A tyrosine on a strand, with a cysteine-rich loop to one side and a helical patch of methionines and acidic residues to the other, marked the site for this nanobody. The target was a Chitinophaga protein annotated as a globin, possibly just one domain of it. All structures and binding effects here were inferred by computation, and none was observed.

Target sequence: MAQKETRVITVVDQKITGLPRGTYALLELYCTDLDCDCRNVYINVINQAFDAPLATISYGWEELAFYKEWMGGDDEMLAEFKGPALTTFATQSQFAQRWLEILTDILNTDVAYVNRLQQHYQLVKTSIKDKQIKK

Starting nanobody, numbered sequentially rather than by an antibody scheme: EVQLVESGGGLVQTGDSLRLSCAASGSIPFIEFMAWFRQAPGKQRELVARVSGDGSIKYADFAKVRFTISRDTAKQTVYLQMSSLRPEDTAVYYCAVHELFKLYWGQGTQVTVSS

This is the structural model for those sequences.
Amino acid sequence: MAQKETRVITVVDQKITGLPRGTYALLELYCTDLDCDCRNVYINVINQAFDAPLATISYGWEELAFYKEWMGGDDEMLAEFKGPALTTFATQSQFAQRWLEILTDILNTDVAYVNRLQQHYQLVKTSIKDKQIKK
Amino acid sequence: EVQLVESGGGLVQTGDSLRLSCAASGSIPFIEFMAWFRQAPGKQRELVARVSGDGSIKYADFAKVRFTISRDTAKQTVYLQMSSLRPEDTAVYYCAVHELFKLYWGQGTQVTVSS
């Protein structure tokens, strides 16, 4: 369901962007646990020319205060948890920092994209709940 | 599903050392961090130390000199070696593991440091 509305970015000028030319997809990964109110997404930056994601980025769309109530922790740790941030469990490519900069700009300026992330999150949770009820 | 089991707490005297352990049951292949927090009576819970999935480590200022965090990836276990303990280190110590979207907490282990 979320895959049908996957964001695609085409890079045409390597000198300006610092990125190989080509088409990149921003693949969204969401939590399927109905008891979890994480309000977070992992974004994999994918290009068919590469065997692995060029970046894996975590992002939470709520204000920092929401995550403090949910998880606790110190302010620096909370800022990293909210993101956008490169995940520590994934191998990141040499392009990952540049993709983090690009995604940070998109997430800060593209309200429609952020709204769609939230809608996809809710759709995933609703889809899992409906399957459990029907079964 | 994932359960965290802490051990190693107790009553000790000023200047003593303790080693806390936290073992995770179940598979946790996508760890952002494993961490120790503490909460003294009447105070807010605070970070003591964390180790991230890439091996990087962060300590709270009060812990930098006296405490050491380490992890055994094969056993899915995180440790906190506490040295030169002081009465102000008295608290319930909690293990936390952030794996993908979930933050798991242990039940806590009491550390009491007498003067």

That tyrosine was Tyr42. The binder's CDR3 lay against it and the cysteine-rich loop, CDR1 and CDR2 met the target's Thr88 and Phe89, and residues from all three CDRs and the framework covered the helical patch. Each candidate was made from the running best and compared with it.

It would seem that p.Phe30Asn + p.Ile31Val + p.His98Gln left predicted affinity lower. The binder's Phe30 had rested against the target's Phe89, and His98 against the target's Phe81, while Ile31 only grazed the surface. The candidate could not be placed reliably. Replacing two rings with polar amides may have weakened those aromatic contacts, but the changes could not be judged separately.

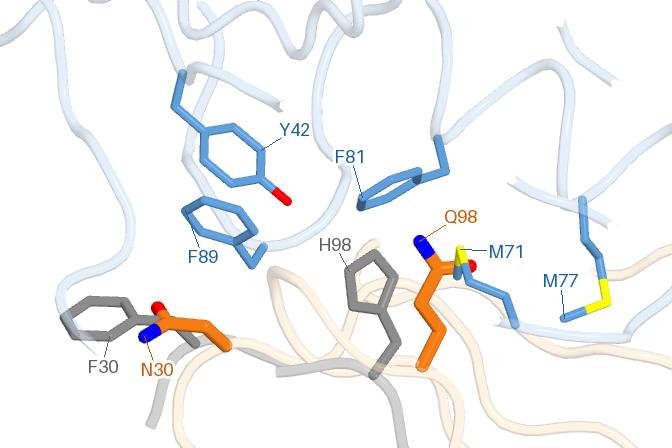
Changes p.His98Gln and p.Phe30Asn near the target's Phe81 and Phe89, with old side chains gray, new ones orange and target residues blue. Only one of the repeated predictions is pictured each time, with dashes for its possible hydrogen bonds; the text counts only contacts that most of the models share.

The p.Leu103Val variant was predicted to be far less able to bind. Leu103, in CDR3, had touched the target's Trp70 and Met71, and with valine no dependable binding arrangement emerged. Valine is hydrophobic too, but it is shorter and branches closer to the backbone, so reach or shape probably mattered.

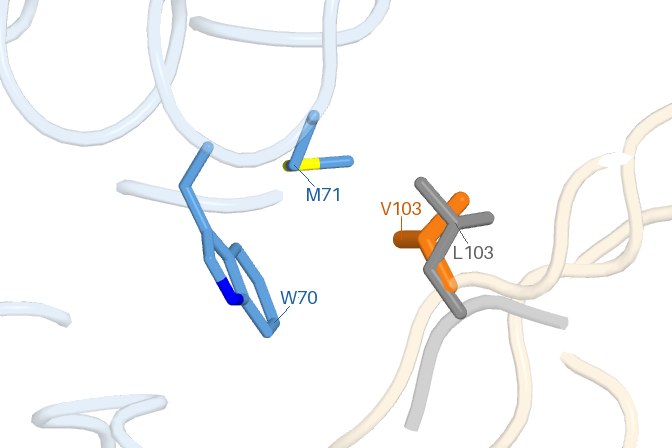
Change p.Leu103Val beside the target's Trp70 and Met71.

As a result of p.Glu32Phe + p.Gly53Thr + p.Phe101Val, computed affinity fell sharply. The binder's Glu32 had hydrogen-bonded to the target's Tyr42 and Thr88, and the Gly53 backbone to Thr88. Phe101 had nestled among the target's Tyr30, Cys31, Cys38, Asn40, Val41 and Tyr42, a space valine could hardly fill. With all three disturbed, the candidate's position was uncertain.

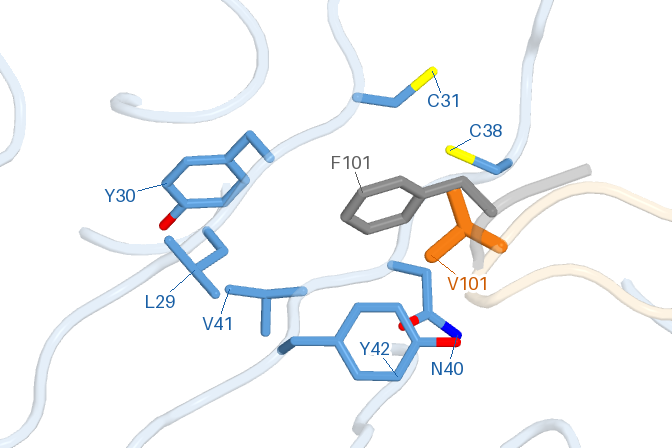
Change p.Phe101Val, laid onto the earlier pose, among the target's Tyr30, Cys31, Cys38 and Tyr42.

It appeared that p.Ile31Tyr + p.Leu100Trp + p.Lys102Tyr left modelled affinity much lower. In CDR3, Leu100 had lain against the target's Tyr42 and Phe89, and Lys102 had formed a salt bridge with the target's Asp33. No trustworthy complex resulted. Tyrosine cannot supply lysine's positive charge, and the added bulk may also have crowded the interface.

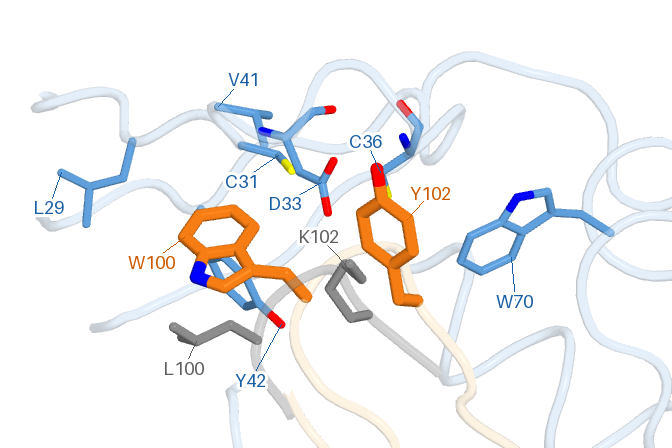
Changes p.Lys102Tyr and p.Leu100Trp, laid onto the earlier pose, near the target's Asp33, Cys36 and Tyr42.

The p.Glu32His + p.Asp54Trp + p.Phe101His variant was expected to bind far more weakly. The binder's Asp54 had met the target's Thr88 backbone to backbone, and Glu32 had bonded to the same threonine. Histidine kept a ring at 101, but a smaller, more polar one that may have suited the cysteine-lined pocket poorly. The binder could not be located with confidence, leaving the cause open.

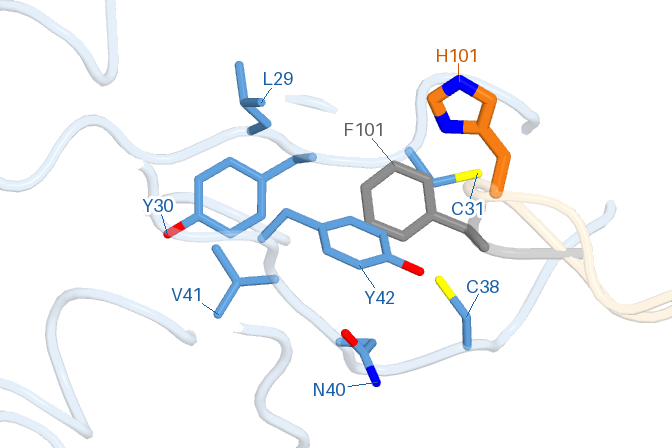
Change p.Phe101His, laid onto the earlier pose, among the target's Cys31, Cys38, Val41 and Tyr42.

With p.Phe30Ile alone, predicted affinity dropped steeply. The CDR1 phenylalanine had leaned on the target's Phe89, and isoleucine gave no reliable pose. Hydrophobicity was apparently not enough, and the flat ring may have been needed to meet Phe89 or to shape its own loop.

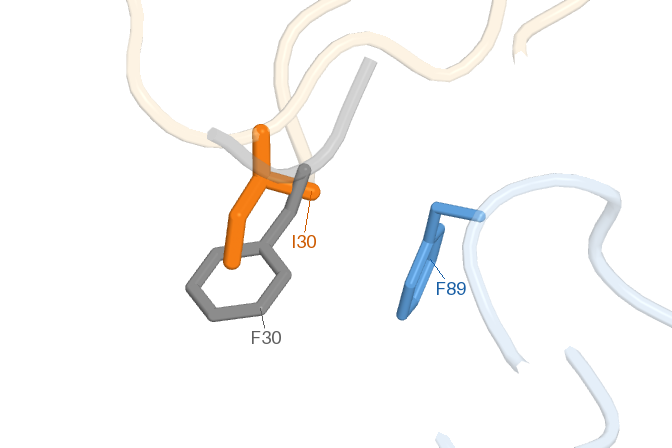
Change p.Phe30Ile beside the target's Phe89.

It would seem that p.Phe30Thr + p.Leu100Ala + p.Lys102Tyr left computed affinity far lower. This candidate gave up the ring facing the target's Phe89, most of the side chain facing its Tyr42, and the charge facing its Asp33. Its placement was unresolved, and the loss could not be assigned to any one change.

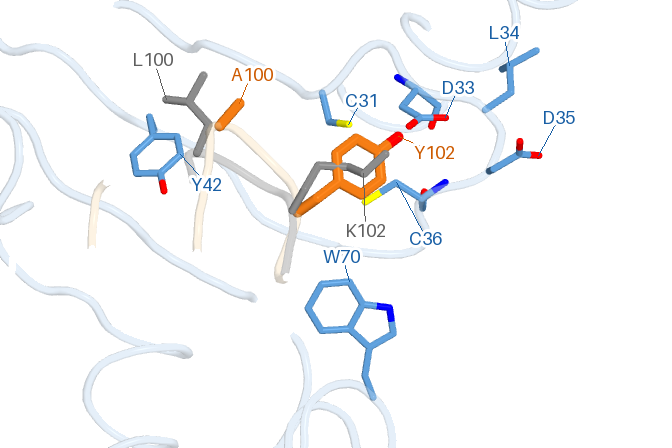
Changes p.Lys102Tyr and p.Leu100Ala, laid onto the earlier pose, near the target's Asp33, Cys36 and Tyr42.

The p.Ile31Leu + p.Phe101Tyr + p.Lys102Phe variant was predicted to be much less able to bind. The first two changes were chemically modest, though a hydroxyl at 101 would need room and a partner in the pocket beside the target's Tyr42. The third removed the charge that had paired with the target's Asp33. No convincing complex was available to distinguish these possibilities.

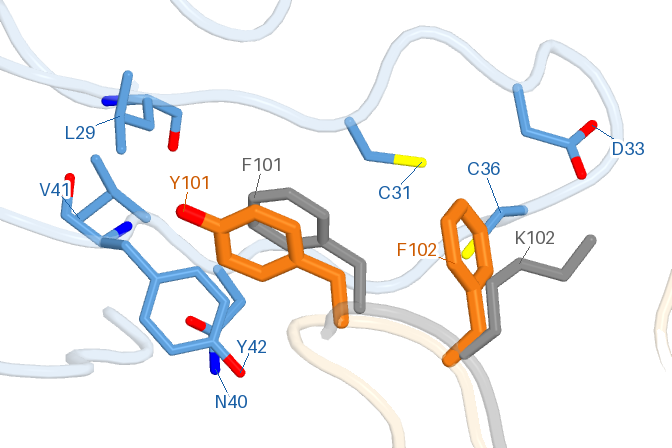
Changes p.Phe101Tyr and p.Lys102Phe, laid onto the earlier pose, near the target's Cys31, Asp33 and Tyr42.

As a result of p.Ile31Val + p.Ser52Leu + p.Leu100Gly, predicted affinity increased, and this candidate became the running best. Val31 remained peripheral, and Leu52 touched the target's Thr88 as serine had. Gly100 lost leucine's packing against the target's Tyr42 and Phe89 but kept the backbone hydrogen bond to Tyr42. Elsewhere, the binder's Glu32 let go of Tyr42, and its Lys58 traded a salt bridge with the target's Asp74 for one with Glu80. Glycine may have let CDR3 settle more comfortably, but the contacts did not clearly explain the gain, which belonged to the three changes together.

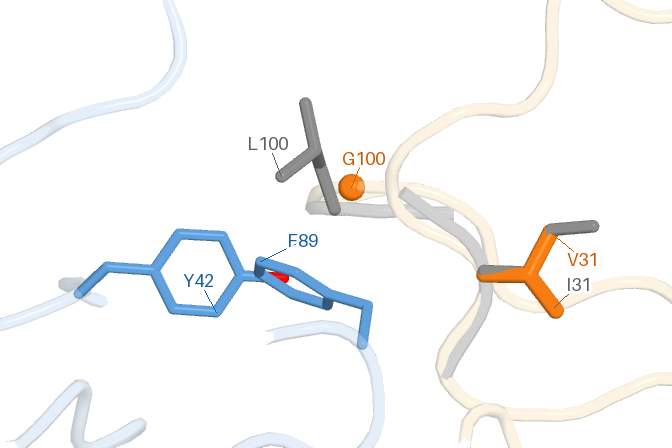
Changes p.Leu100Gly and p.Ile31Val near the target's Tyr42 and Phe89.

It appeared that p.Phe30Arg left modelled affinity much lower. The contact at stake was again with the target's Phe89, and the candidate found no dependable position. Arginine can stack on aromatic rings, but like isoleucine it seemed unable to stand in for phenylalanine here.

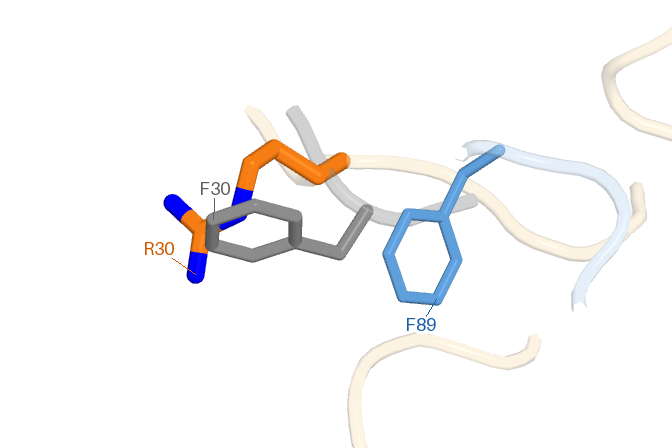
Change p.Phe30Arg, laid onto the earlier pose, beside the target's Phe89.

The p.His98Glu variant was expected to bind far less well. The CDR3 histidine had sat against the target's Phe81, and with glutamate the arrangement became uncertain. A carboxylate is costly to bury beside a hydrophobic ring, and the loss of histidine's own ring may also have counted, as it may have with glutamine.

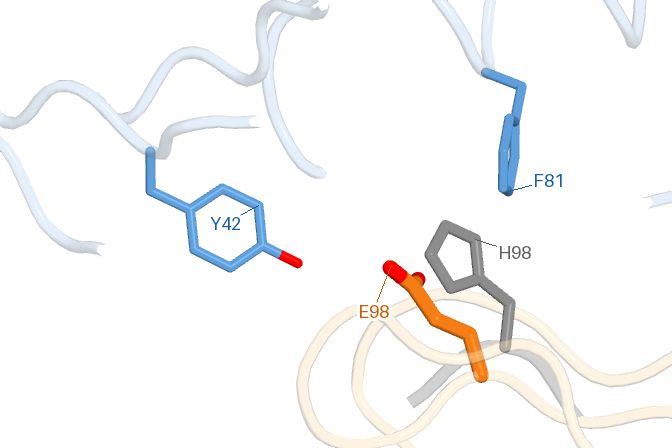
Change p.His98Glu, laid onto the earlier pose, near the target's Tyr42 and Phe81.

Following p.Phe33Pro, computed affinity decreased greatly. The binder's Phe33 had covered the target's Met71, a favorable pairing of an aromatic ring with a sulfur-bearing side chain. Proline gave no credible pose, perhaps because it both removed that cover and constrained the backbone at the end of CDR1.

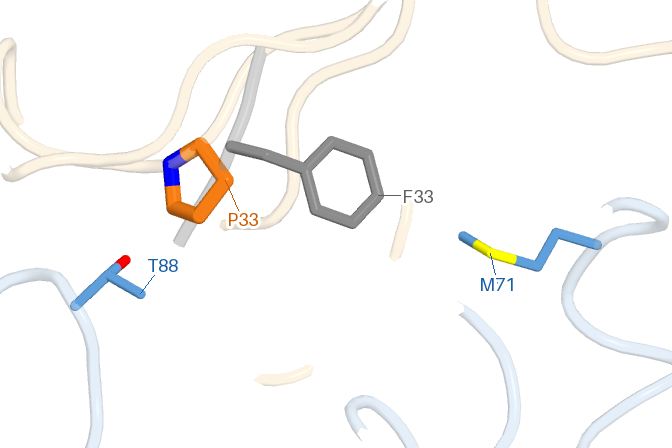
Change p.Phe33Pro, laid onto the earlier pose, near the target's Met71 and Thr88.

It would seem that p.Glu32Gln + p.Phe33Tyr + p.Leu103Ala left predicted affinity lower. Gln32 kept contact with the target's Phe89 but lost glutamate's hydrogen bonds to Thr88. Tyr33 stayed on the target's Met71, reached Met77 and hydrogen-bonded to Asp74, while Ala103 touched Trp70 but no longer Met71. The binder's framework shifted from the target's Met77 toward Gly72, Gly73 and Asp74, and its Arg50 lost a salt bridge with Glu80. The new contacts apparently did not make up for the old.

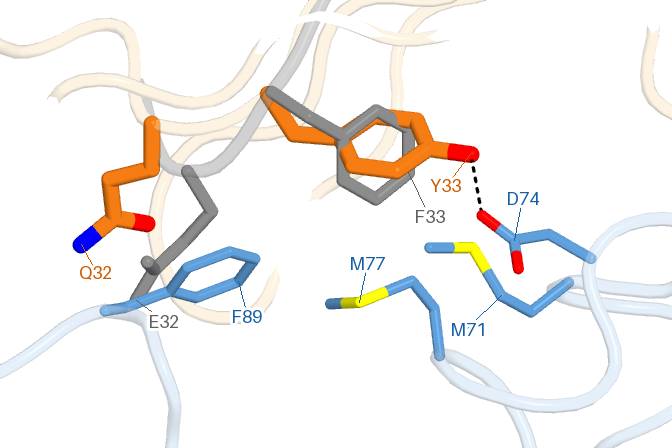
Changes p.Glu32Gln and p.Phe33Tyr, with the old binder laid onto the new pose, near the target's Met71, Asp74, Met77 and Phe89.

The p.Glu32Arg variant was predicted to be better able to bind, and it became the running best. Glutamate had bonded to the target's Thr88. Arginine instead reached the helical patch, forming a salt bridge with Glu80 and a hydrogen bond to the Met77 backbone while lying against Phe81 and Phe89. The binder's Arg50 moved from Glu80 to the target's Asp74 and Glu76, and Leu52 drew away from Thr88. A long, positive side chain probably suited this spot because it could run past the aromatic rings and deliver its charge to an acid.

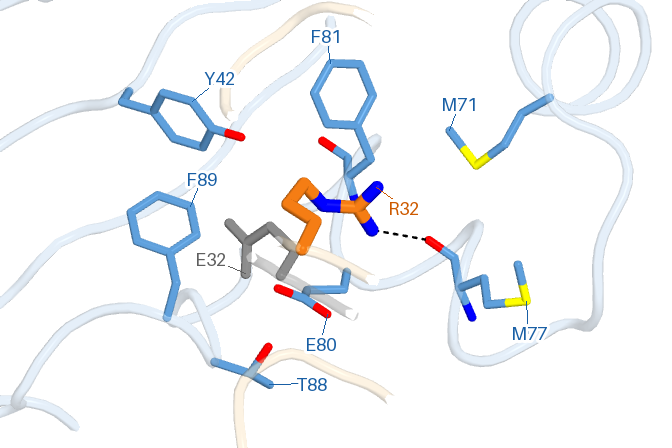
Change p.Glu32Arg among the target's Met77, Glu80, Phe81, Thr88 and Phe89.

As a result of p.Phe30Gly + p.Arg32Asn + p.Leu52Ser, modelled affinity fell sharply. Gly30 only brushed the target's Phe89. Asn32 hydrogen-bonded to the target's Tyr42 and Thr88 but lost arginine's hold on Met77, Glu80 and Phe81, and Ser52 regained contact with Thr88. These recovered contacts resembled the starting design's, yet seemed a poor exchange for the ring and the salt bridge.

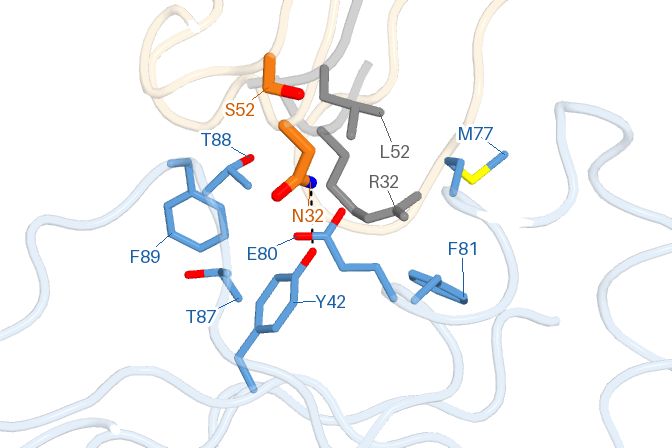
Changes p.Arg32Asn and p.Leu52Ser near the target's Tyr42, Glu80, Thr88 and Phe89.

It appeared that p.Arg32Asn + p.Arg50Tyr + p.Leu52Gln left computed affinity far lower. The binder's two arginines had paired with the target's Asp74, Glu76 and Glu80, whereas Leu52 had made only glancing contact. The candidate could not be positioned reliably. Withdrawing both positive charges from so acidic a surface was a plausible cause.

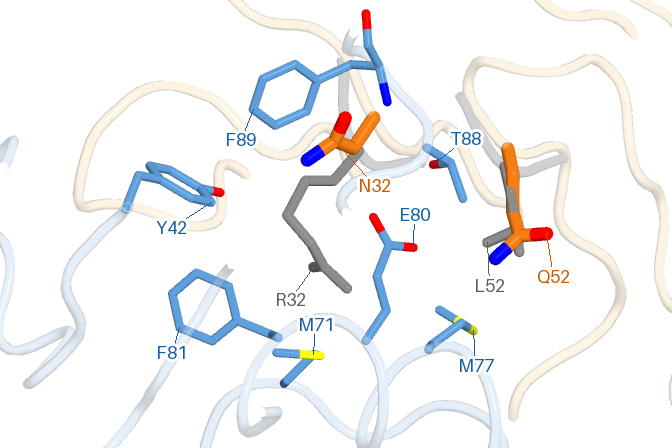
Changes p.Arg32Asn and p.Leu52Gln, laid onto the earlier pose, near the target's Met77, Glu80 and Thr88.

The p.Arg32Asp variant was expected to be much less able to bind. Asp32 offered only a backbone hydrogen bond to the target's Thr88, and the binder's Arg50 swung back to Glu80, abandoning Asp74 and Glu76. This single change supported the idea that length and positive charge mattered at 32, since aspartate is short and would repel the nearby acid.

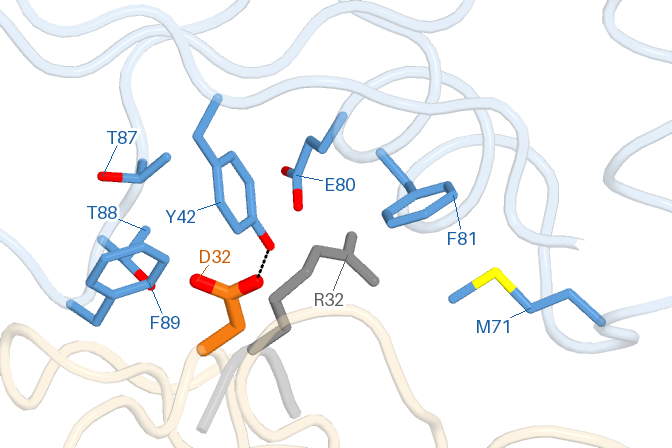
Change p.Arg32Asp near the target's Glu80, Phe81, Thr88 and Phe89.

With p.Leu52His + p.Phe101Trp + p.Lys102Phe, predicted affinity dropped steeply. Leu52 had been marginal, but Phe101 had filled the pocket running from the target's Leu29 to Tyr42, and Lys102 had paired with the target's Asp33. No reliable complex emerged. Tryptophan may have been too large, although the lost charge could equally have been responsible.

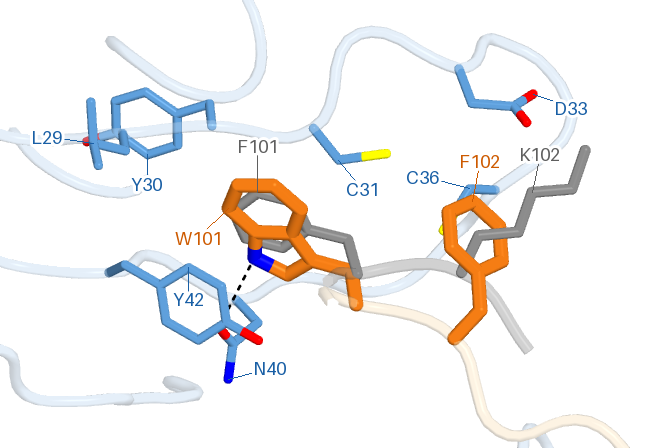
Changes p.Phe101Trp and p.Lys102Phe, laid onto the earlier pose, near the target's Leu29, Cys31, Asp33 and Tyr42.

The best design overall carried p.Ile31Val + p.Glu32Arg + p.Ser52Leu + p.Leu100Gly. It was predicted to bind far better than the starting nanobody, and its interface was modelled with confidence.

Final sequence: EVQLVESGGGLVQTGDSLRLSCAASGSIPFVRFMAWFRQAPGKQRELVARVLGDGSIKYADFAKVRFTISRDTAKQTVYLQMSSLRPEDTAVYYCAVHEGFKLYWGQGTQVTVSS

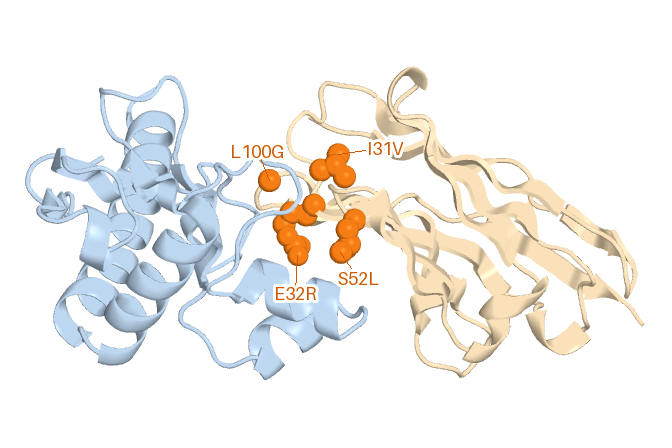
The whole final complex, with the target pale blue, the binder pale orange and the side chains that differ from the start as orange spheres.

For this target, the predictions favored positive charge facing its acids: the binder's Arg32 at Glu80, Arg50 at Asp74 and Glu76, and Lys102 at Asp33. Only position 32 was tested alone. They also favored rings against its hydrophobic residues, with the binder's Phe30 on Phe89, Phe33 on Met71 and Met77, and His98 on Phe81, alongside Leu103 on Trp70. Phe101 made the broadest contact, in the pocket beside the target's Tyr42, and every candidate replacing it fared much worse, though always with other changes present. Backbone hydrogen bonds joined the binder's Gly100 to Tyr42 and its Gly53 to Thr88, and position 100 did not appear to need a side chain.

The predictions argued against acids at binder positions 32 and 98, non-aromatic side chains at 30, proline at 33 and valine at 103. Less firmly, they favored keeping phenylalanine at 101 and resisting any trade of the positive charges at 50 and 102 for aromatic bulk.